# Mutating a nanobody against a bacterial response regulator

The target is a bacterial response regulator: MTMEETDQLSKALVIDSNPDDRGLLEEILHEYGYQVKGVEEIHEAAPLIKAEDFSLIISEFEFPTSDKIEILDLTRHLGSKAKVVLIAPHMRVETYIKALARGAFDCIDKSLEKSALREIIGATGKSIPVRKGLRISV

The starting nanobody, numbered sequentially along its chain: QVQLVESGGGLVQAGGSLRLSCVVSGSISNVIAMGWYRQAPGKQRELVAAILSSGRGLYVDSVKGRFTISKDNAKKTVYLQMNSLKPEDTADYFCNLIYSGYRAEEVWGQGTQVTVSS

Modelled complex:
């Protein structure tokens, strides 16, 4: 019987409008054992977050002048326990700190080399082990 | 309440190194990161580096590759290892706490002066 492991314990959601970037993030997350769903925009993510129990959300983030960080507000409103990681090119340290203060788990600069991206994403996602036996319910 | 005591500054020749320390006393509930800031004469205080609860360091471009931030949670101490120092690194250096929510802590220590000469 092969039902001793379940993909549902390691689900990730990628929100990124660029298909090449989204594909790279999905590839990295698959390497770390995630079942991955990808969407282009946050509006498409809301029904998925309601329906599924993601442990990690990686979301493209534009740097508006406002203090709104829509994905953080959405996940908080929906009661999601997912770690939310924001990703963008040219991440300024001050913006990064603001995002953390608003509840982001981490921020990633897309301009990093692929090896650095793999390391950072892997470290972010290692908190949820894949169980060998029966799914553990609480 | 919270007190911050910086130390380790001094006079050093360009290319030299210094290690700054910041001892935090008091309650540190809701702290998400600790930061090092600097203020040169006539300029605003600016963030230089921050260390997350995970231990990951964040750096502004002007110090990347030269400065390393670290912490010792048991001692409530944050460090800044500064290598390859340049005259433009001359400033008063301050540590501070960064809290969850929307606001940063307004309590500052006296700072520690770093002077880099030719």
């Amino acid at each position: 019987m092969t039902m001793e492991e379940t993909d549902q314990l390691s689900k990730a959601l990628v929100i990124d409008s660029n298909p090449d970037d989204r594909g790279l993030l999905e590839e990295i997350l698959h390497e770390y054992g995630y079942q991955v769903k990808g969407v282009e925009e946050i509006h498409e993510a809301a029904p998925l977050i309601k329906a599924e129990d993601f442990s990690l959300i990686i979301s493209e983030f534009e740097f508006p002048t406002s203090d709104k960080i829509e994905i953080l507000d959405l996940t908080r409103h929906l009661g999601s326990k997912a770690k939310v990681v924001l990703i963008a090119p040219h991440m300024r340290v001050e913006t990064y700190i603001k995002a953390l203060a608003r509840g982001a788990f981490d921020c990633i600069d897309k301009s990093l080399e692929k090896s650095a991206l793999r390391e950072i994403i892997g470290a972010t996602g290692k908190s949820i082990p894949v169980r060998k036996g029966l799914r553990i319910s609480v | 309440q919270v007190q911050l005591v910086e130390s380790g500054g001094g006079l050093v020749q360009a290319g030299g190194s210094l290690r700054l320390s910041c001892v935090v006393s008091g309650s540190i509930s809701n702290v998400i990161a600790m930061g090092w800031y600097r203020q040169a004469p006539g300029k605003q205080r600016e963030l230089v580096a921050a260390i997350l609860s995970s231990g990951r360091g964040l750096y502004v471009d002007s110090v990347k590759g030269r400065f390393t931030i670290s912490k010792d949670n048991a001692k409530k101490t944050v460090y800044l290892q500064m290598n390859s120092l340049k005259p433009e690194d001359t400033a008063d250096y301050f540590c501070n706490l960064i809290y969850s929510g929307y606001r940063a802590e307004e309590v500052w220590g006296q700072g520690t002066q770093v002077t880099v000469s030719s």

All structures here are computed, so every effect on binding is a prediction, not a measurement.

## Round 1

Binder Ile98, in CDR3, rests against target Ile97, so what does I98L do?

The predicted effect is positive, and this becomes the parent sequence for further mutations. Leu98 reaches target Ile97, Lys98 and Ala101, perhaps because it branches farther from the backbone. The binder shifts, gaining contacts with target Arg76 and Arg102 but losing others, including its Arg56 salt bridge to target Asp106.

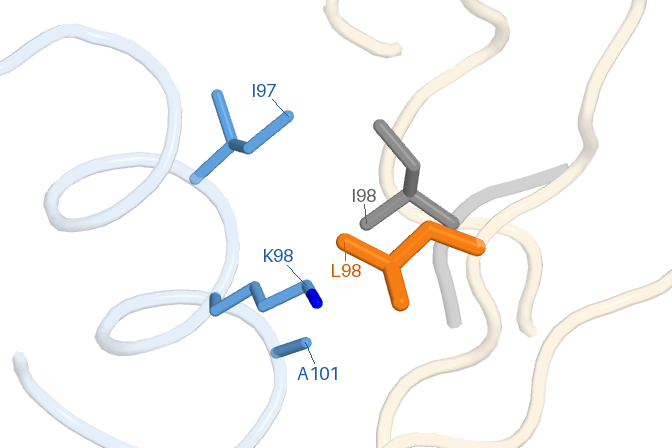
I98L beside target Ile97, Lys98 and Ala101, with the old side chain gray, the new one orange and the target blue. Only one of the repeated predictions is pictured each time, with dashes for its possible hydrogen bonds; only those that persist from model to model count as bonds in the text.

## Round 2

Binder Ser53, in CDR2, has no stable target contact. How does S53W fare?

It is predicted to bind worse and is dropped. Trp53 finds no partner either, and its bulk may cause the accompanying shift, which separates binder Leu98 from target Lys98 and binder Ala104 from target Arg102.

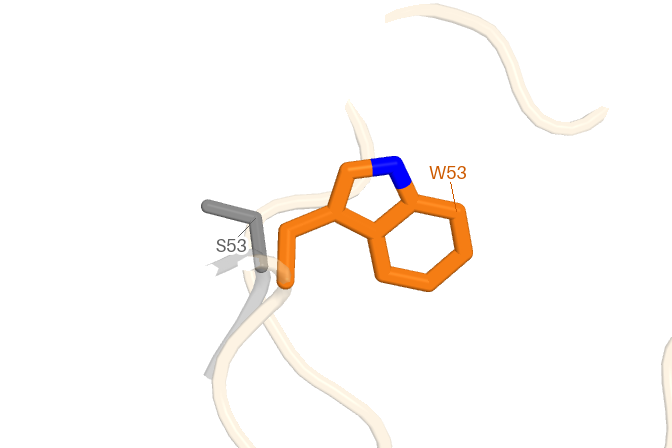
S53W, with no target residue close enough to draw.

## Round 3

With binder Arg56 in CDR2 now only grazing target Tyr96, what follows from R56K?

The mutation is computed to be favorable and is kept. The binder shifts, but Lys56 makes no lasting contact, leaving the gain unexplained.

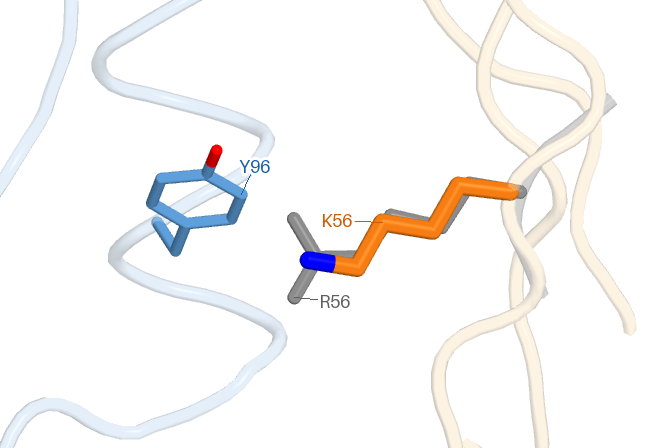
R56K beside target Tyr96.

## Round 4

What if L98A shortens the binder side chain lying against target Ile97, Lys98 and Ala101?

Binding is less likely, by the model, so Leu98 stays. Alanine merely brushes target Ile97, and binder Tyr102 leaves target Arg76. Leucine's nonpolar reach appears to matter.

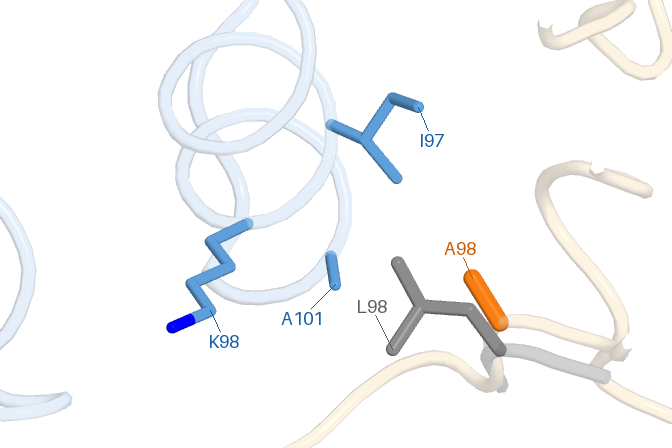
L98A with target Ile97, Lys98 and Ala101.

## Round 5

Binder Leu58 in CDR2 touches target Val93 and Tyr96, while binder Gly101 in CDR3 shares a backbone hydrogen bond with target Ala101. What comes of L58I+G101L?

The pair is predicted to bind far worse and is discarded. No reliable binding arrangement emerges. Altered branching at 58 or crowding at 101 could be responsible.

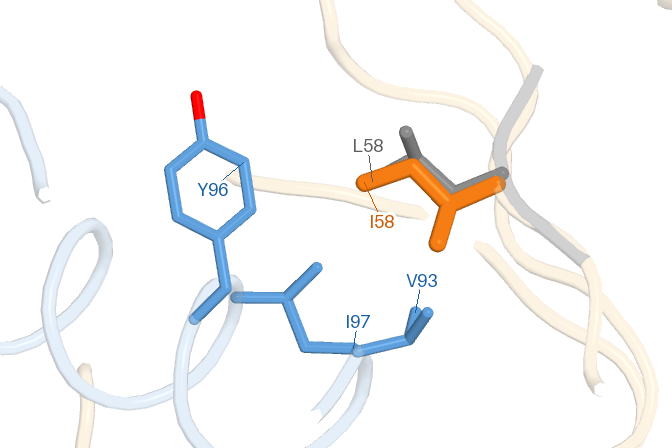
L58I overlaid on the parent complex, near target Val93, Tyr96 and Ile97.

## Round 6

Binder Leu52 in CDR2 meets target Leu100, and binder Leu58 meets target Val93 and Tyr96. How does L52I+L58I compare?

The predicted effect is strongly negative, and both leucines stay. The binder sits differently, with Ile52 against target Glu94 and Ile58 against target Ile97 and Lys98. Hydrophobicity hardly changes, suggesting that shape matters at one or both positions.

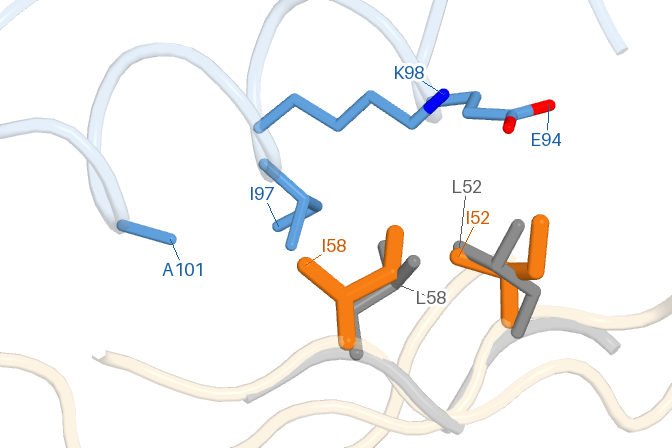
L52I+L58I with target Glu94, Ile97, Lys98 and Ala101.

## Round 7

Binder Gly101 hydrogen-bonds to target Ala101, while binder Tyr102 leans on target Arg76 and bonds through its backbone to target Arg102. What does G101Y+Y102W bring?

It is computed to be highly unfavorable and is set aside. The binder cannot be placed confidently, possibly because the larger side chains crowd a loop that closely approaches the target helix.

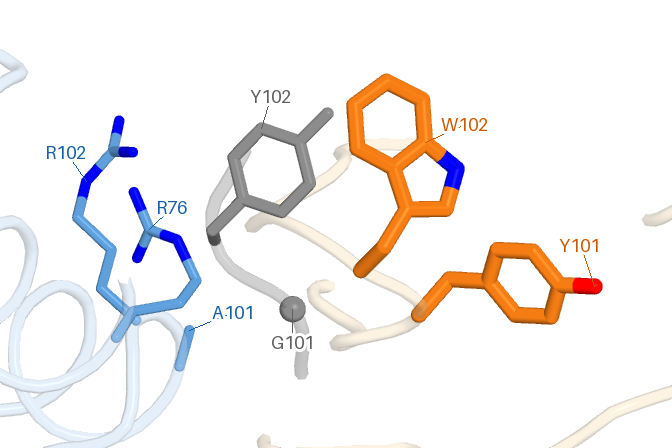
G101Y+Y102W overlaid on the parent complex, near target Arg76, Ala101 and Arg102.

## Round 8

What happens when L52D puts a charge where binder Leu52 touches target Leu100?

The model makes binding far less likely, so the parent sequence stands. No convincing complex results, plausibly because aspartate is costly to strip of water against a nonpolar surface.

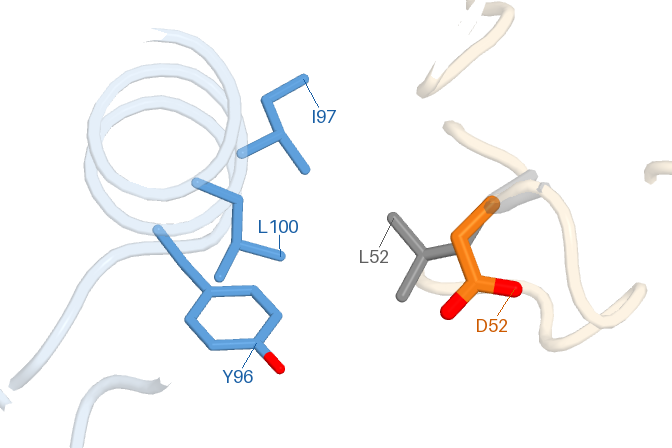
L52D overlaid on the parent complex, near target Tyr96, Ile97 and Leu100.

## Round 9

Binder Tyr99 in CDR3 lightly touches target Ala101. What is the effect of Y99N?

The variant is predicted to bind much worse and is dropped. Its placement is uncertain, which so slight a contact does not explain. The ring may support the loop's shape.

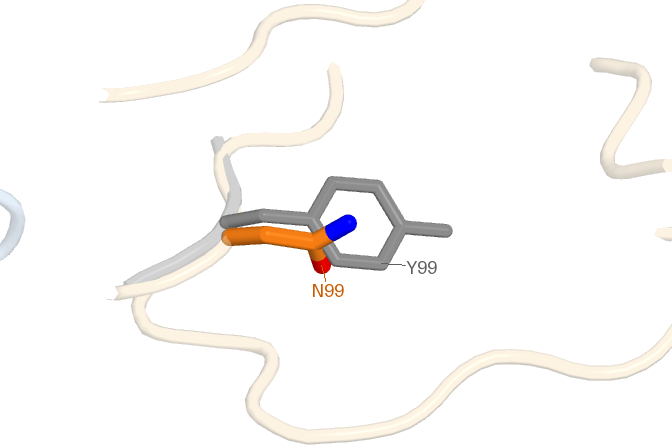
Y99N overlaid on the parent complex, with no target residue close enough to draw.

## Round 10

Binder Tyr59 and Ser100 skim target Val93 and Ala101 respectively, while binder Gly101 and Tyr102 hold target Ala101, Arg76 and Arg102. Where does Y59K+S100A+G101L+Y102F lead?

Its predicted effect is strongly negative, and nothing is kept. No dependable arrangement appears. G101L, shared with round 5, is a suspect but is never tested alone.

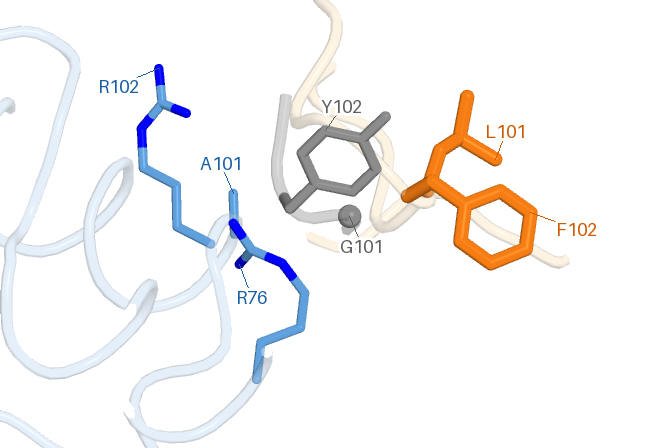
G101L+Y102F overlaid on the parent complex, near target Arg76, Ala101 and Arg102.

## Round 11

Binder Ile32 in CDR1 contacts target Leu100 and Ala101, and binder Leu58 covers target Val93 and Tyr96. Binder Ser100 grazes target Ala101, and binder Ala104 meets target Arg102. What about I32V+L58A+S100D+A104V?

The set is computed to be very unfavorable and is discarded. The model settles on no clear complex. Lost nonpolar bulk at 58 or the new charge at 100 may contribute.

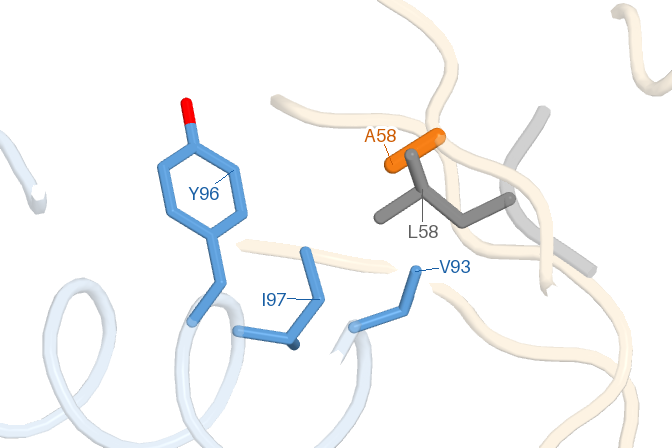
L58A with target Val93, Tyr96 and Ile97.

## Round 12

Binder Met34 in CDR1 lacks a steady partner, whereas binder Tyr102 engages target Arg76 and Arg102. How does M34T+Y102P turn out?

It is predicted to bind better, and both mutations enter the parent sequence. Pro102 still touches target Arg76 but loses the hydrogen bond to target Arg102, and binder Ile32 and Leu52 leave target Leu100. These contacts do not explain the gain. Proline may stiffen CDR3, or Thr34 may act indirectly.

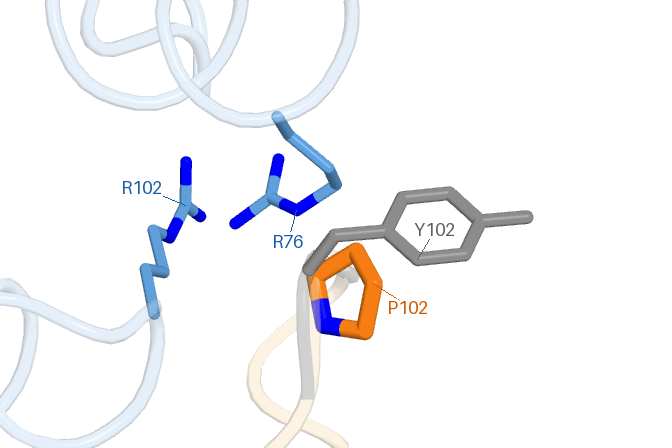
Y102P with target Arg76 and Arg102.

## Round 13

Binder Ile32 now sits on target Ala101, binder Ser54 has no stable contact, and binder Tyr59 and Ser100 brush target Val93 and Ala101. What does I32T+S54D+Y59F+S100A do?

Binding is more likely, by the model, and all four carry forward. Thr32 touches target Leu100 and Ala101, while the other three gain no contacts. Binder Leu52 regains target Leu100, and framework Tyr37 hydrogen-bonds to target Glu94. A closer overall fit seems plausible, though no single mutation can be credited.

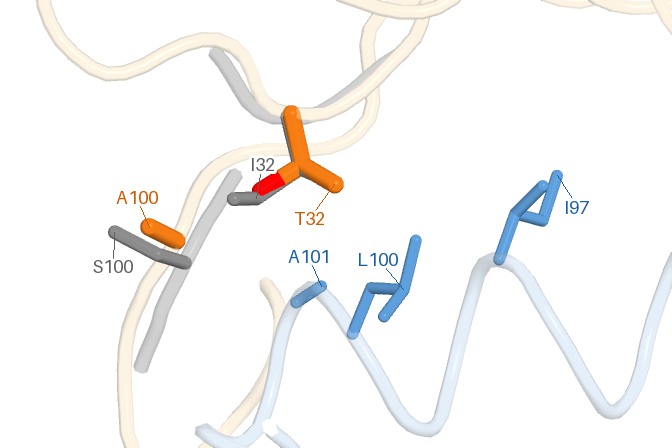
I32T+S100A with target Ile97, Leu100 and Ala101.

## Round 14

Binder Leu98 still spans target Ile97, Lys98 and Ala101, so how does L98V fare?

The predicted effect is negative, and leucine remains. Valine reaches only target Ile97 and, like alanine, is probably too short. Binder Glu106 gains a salt bridge to target Lys98, but binder Tyr37 loses its hydrogen bond.

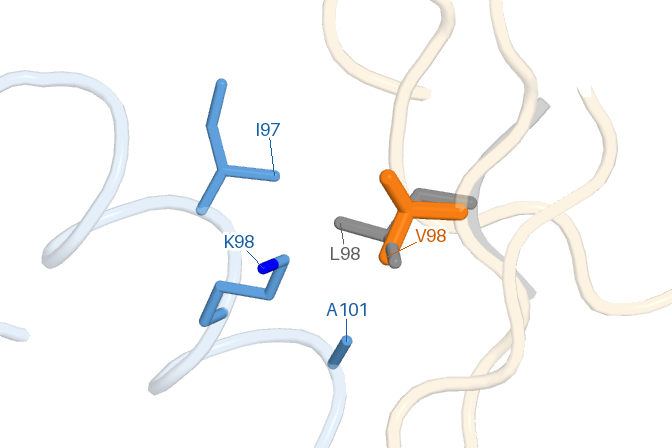
L98V with target Ile97, Lys98 and Ala101.

## Round 15

Binder Thr32 touches target Leu100 and Ala101, binder Gly101 bonds to that alanine, and binder Arg103 and Glu106 skim target Arg102 and Lys98. What results from T32V+G101S+R103Y+E106Q?

The combination is computed to be unfavorable and is dropped. All four positions keep their contacts, including the backbone bond at Ser101, so the cause is unclear.

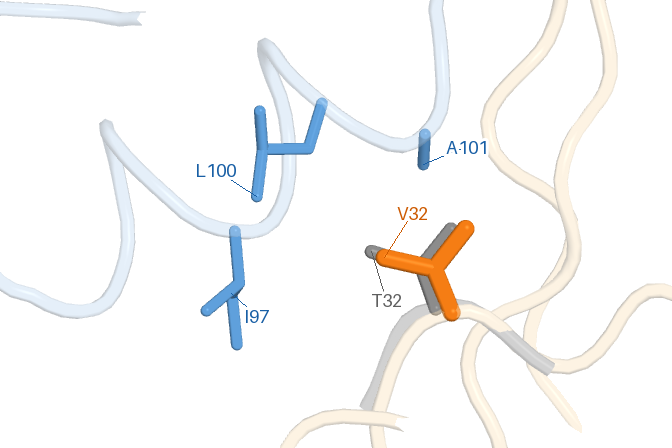
T32V with target Ile97, Leu100 and Ala101.

## What the target favors

The best design, from round 13, is predicted to bind far better than the start: QVQLVESGGGLVQAGGSLRLSCVVSGSISNVTATGWYRQAPGKQRELVAAILSDGKGLFVDSVKGRFTISKDNAKKTVYLQMNSLKPEDTADYFCNLLYAGPRAEEVWGQGTQVTVSS

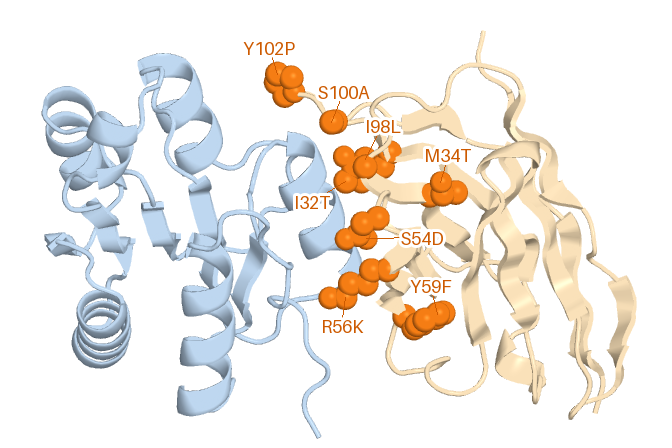
The final complex, with the target pale blue, the binder pale orange and mutated side chains as orange spheres.

The predictions favor nonpolar coverage of the target's helical stretch from Val93 to Arg102. The clearest preference is leucine at binder position 98, which spans target Ile97, Lys98 and Ala101 where isoleucine, valine and alanine do not. Leucine also appears suited to binder positions 52, against target Leu100, and 58, against target Val93, Tyr96 and Leu134.

Around this core, the favored binder has Thr32 on target Leu100 and Ala101, Tyr37 hydrogen-bonded to target Glu94, and compact CDR3 residues: Gly101 bonded to target Ala101, Pro102 on target Arg76 and Ala104 on target Arg102.

The predictions argue against aspartate at binder position 52, tryptophan at 53 and asparagine in place of Tyr99. Bulky residues at binder position 101 and replacements for Leu58 also look risky, though that evidence comes only from combined mutations.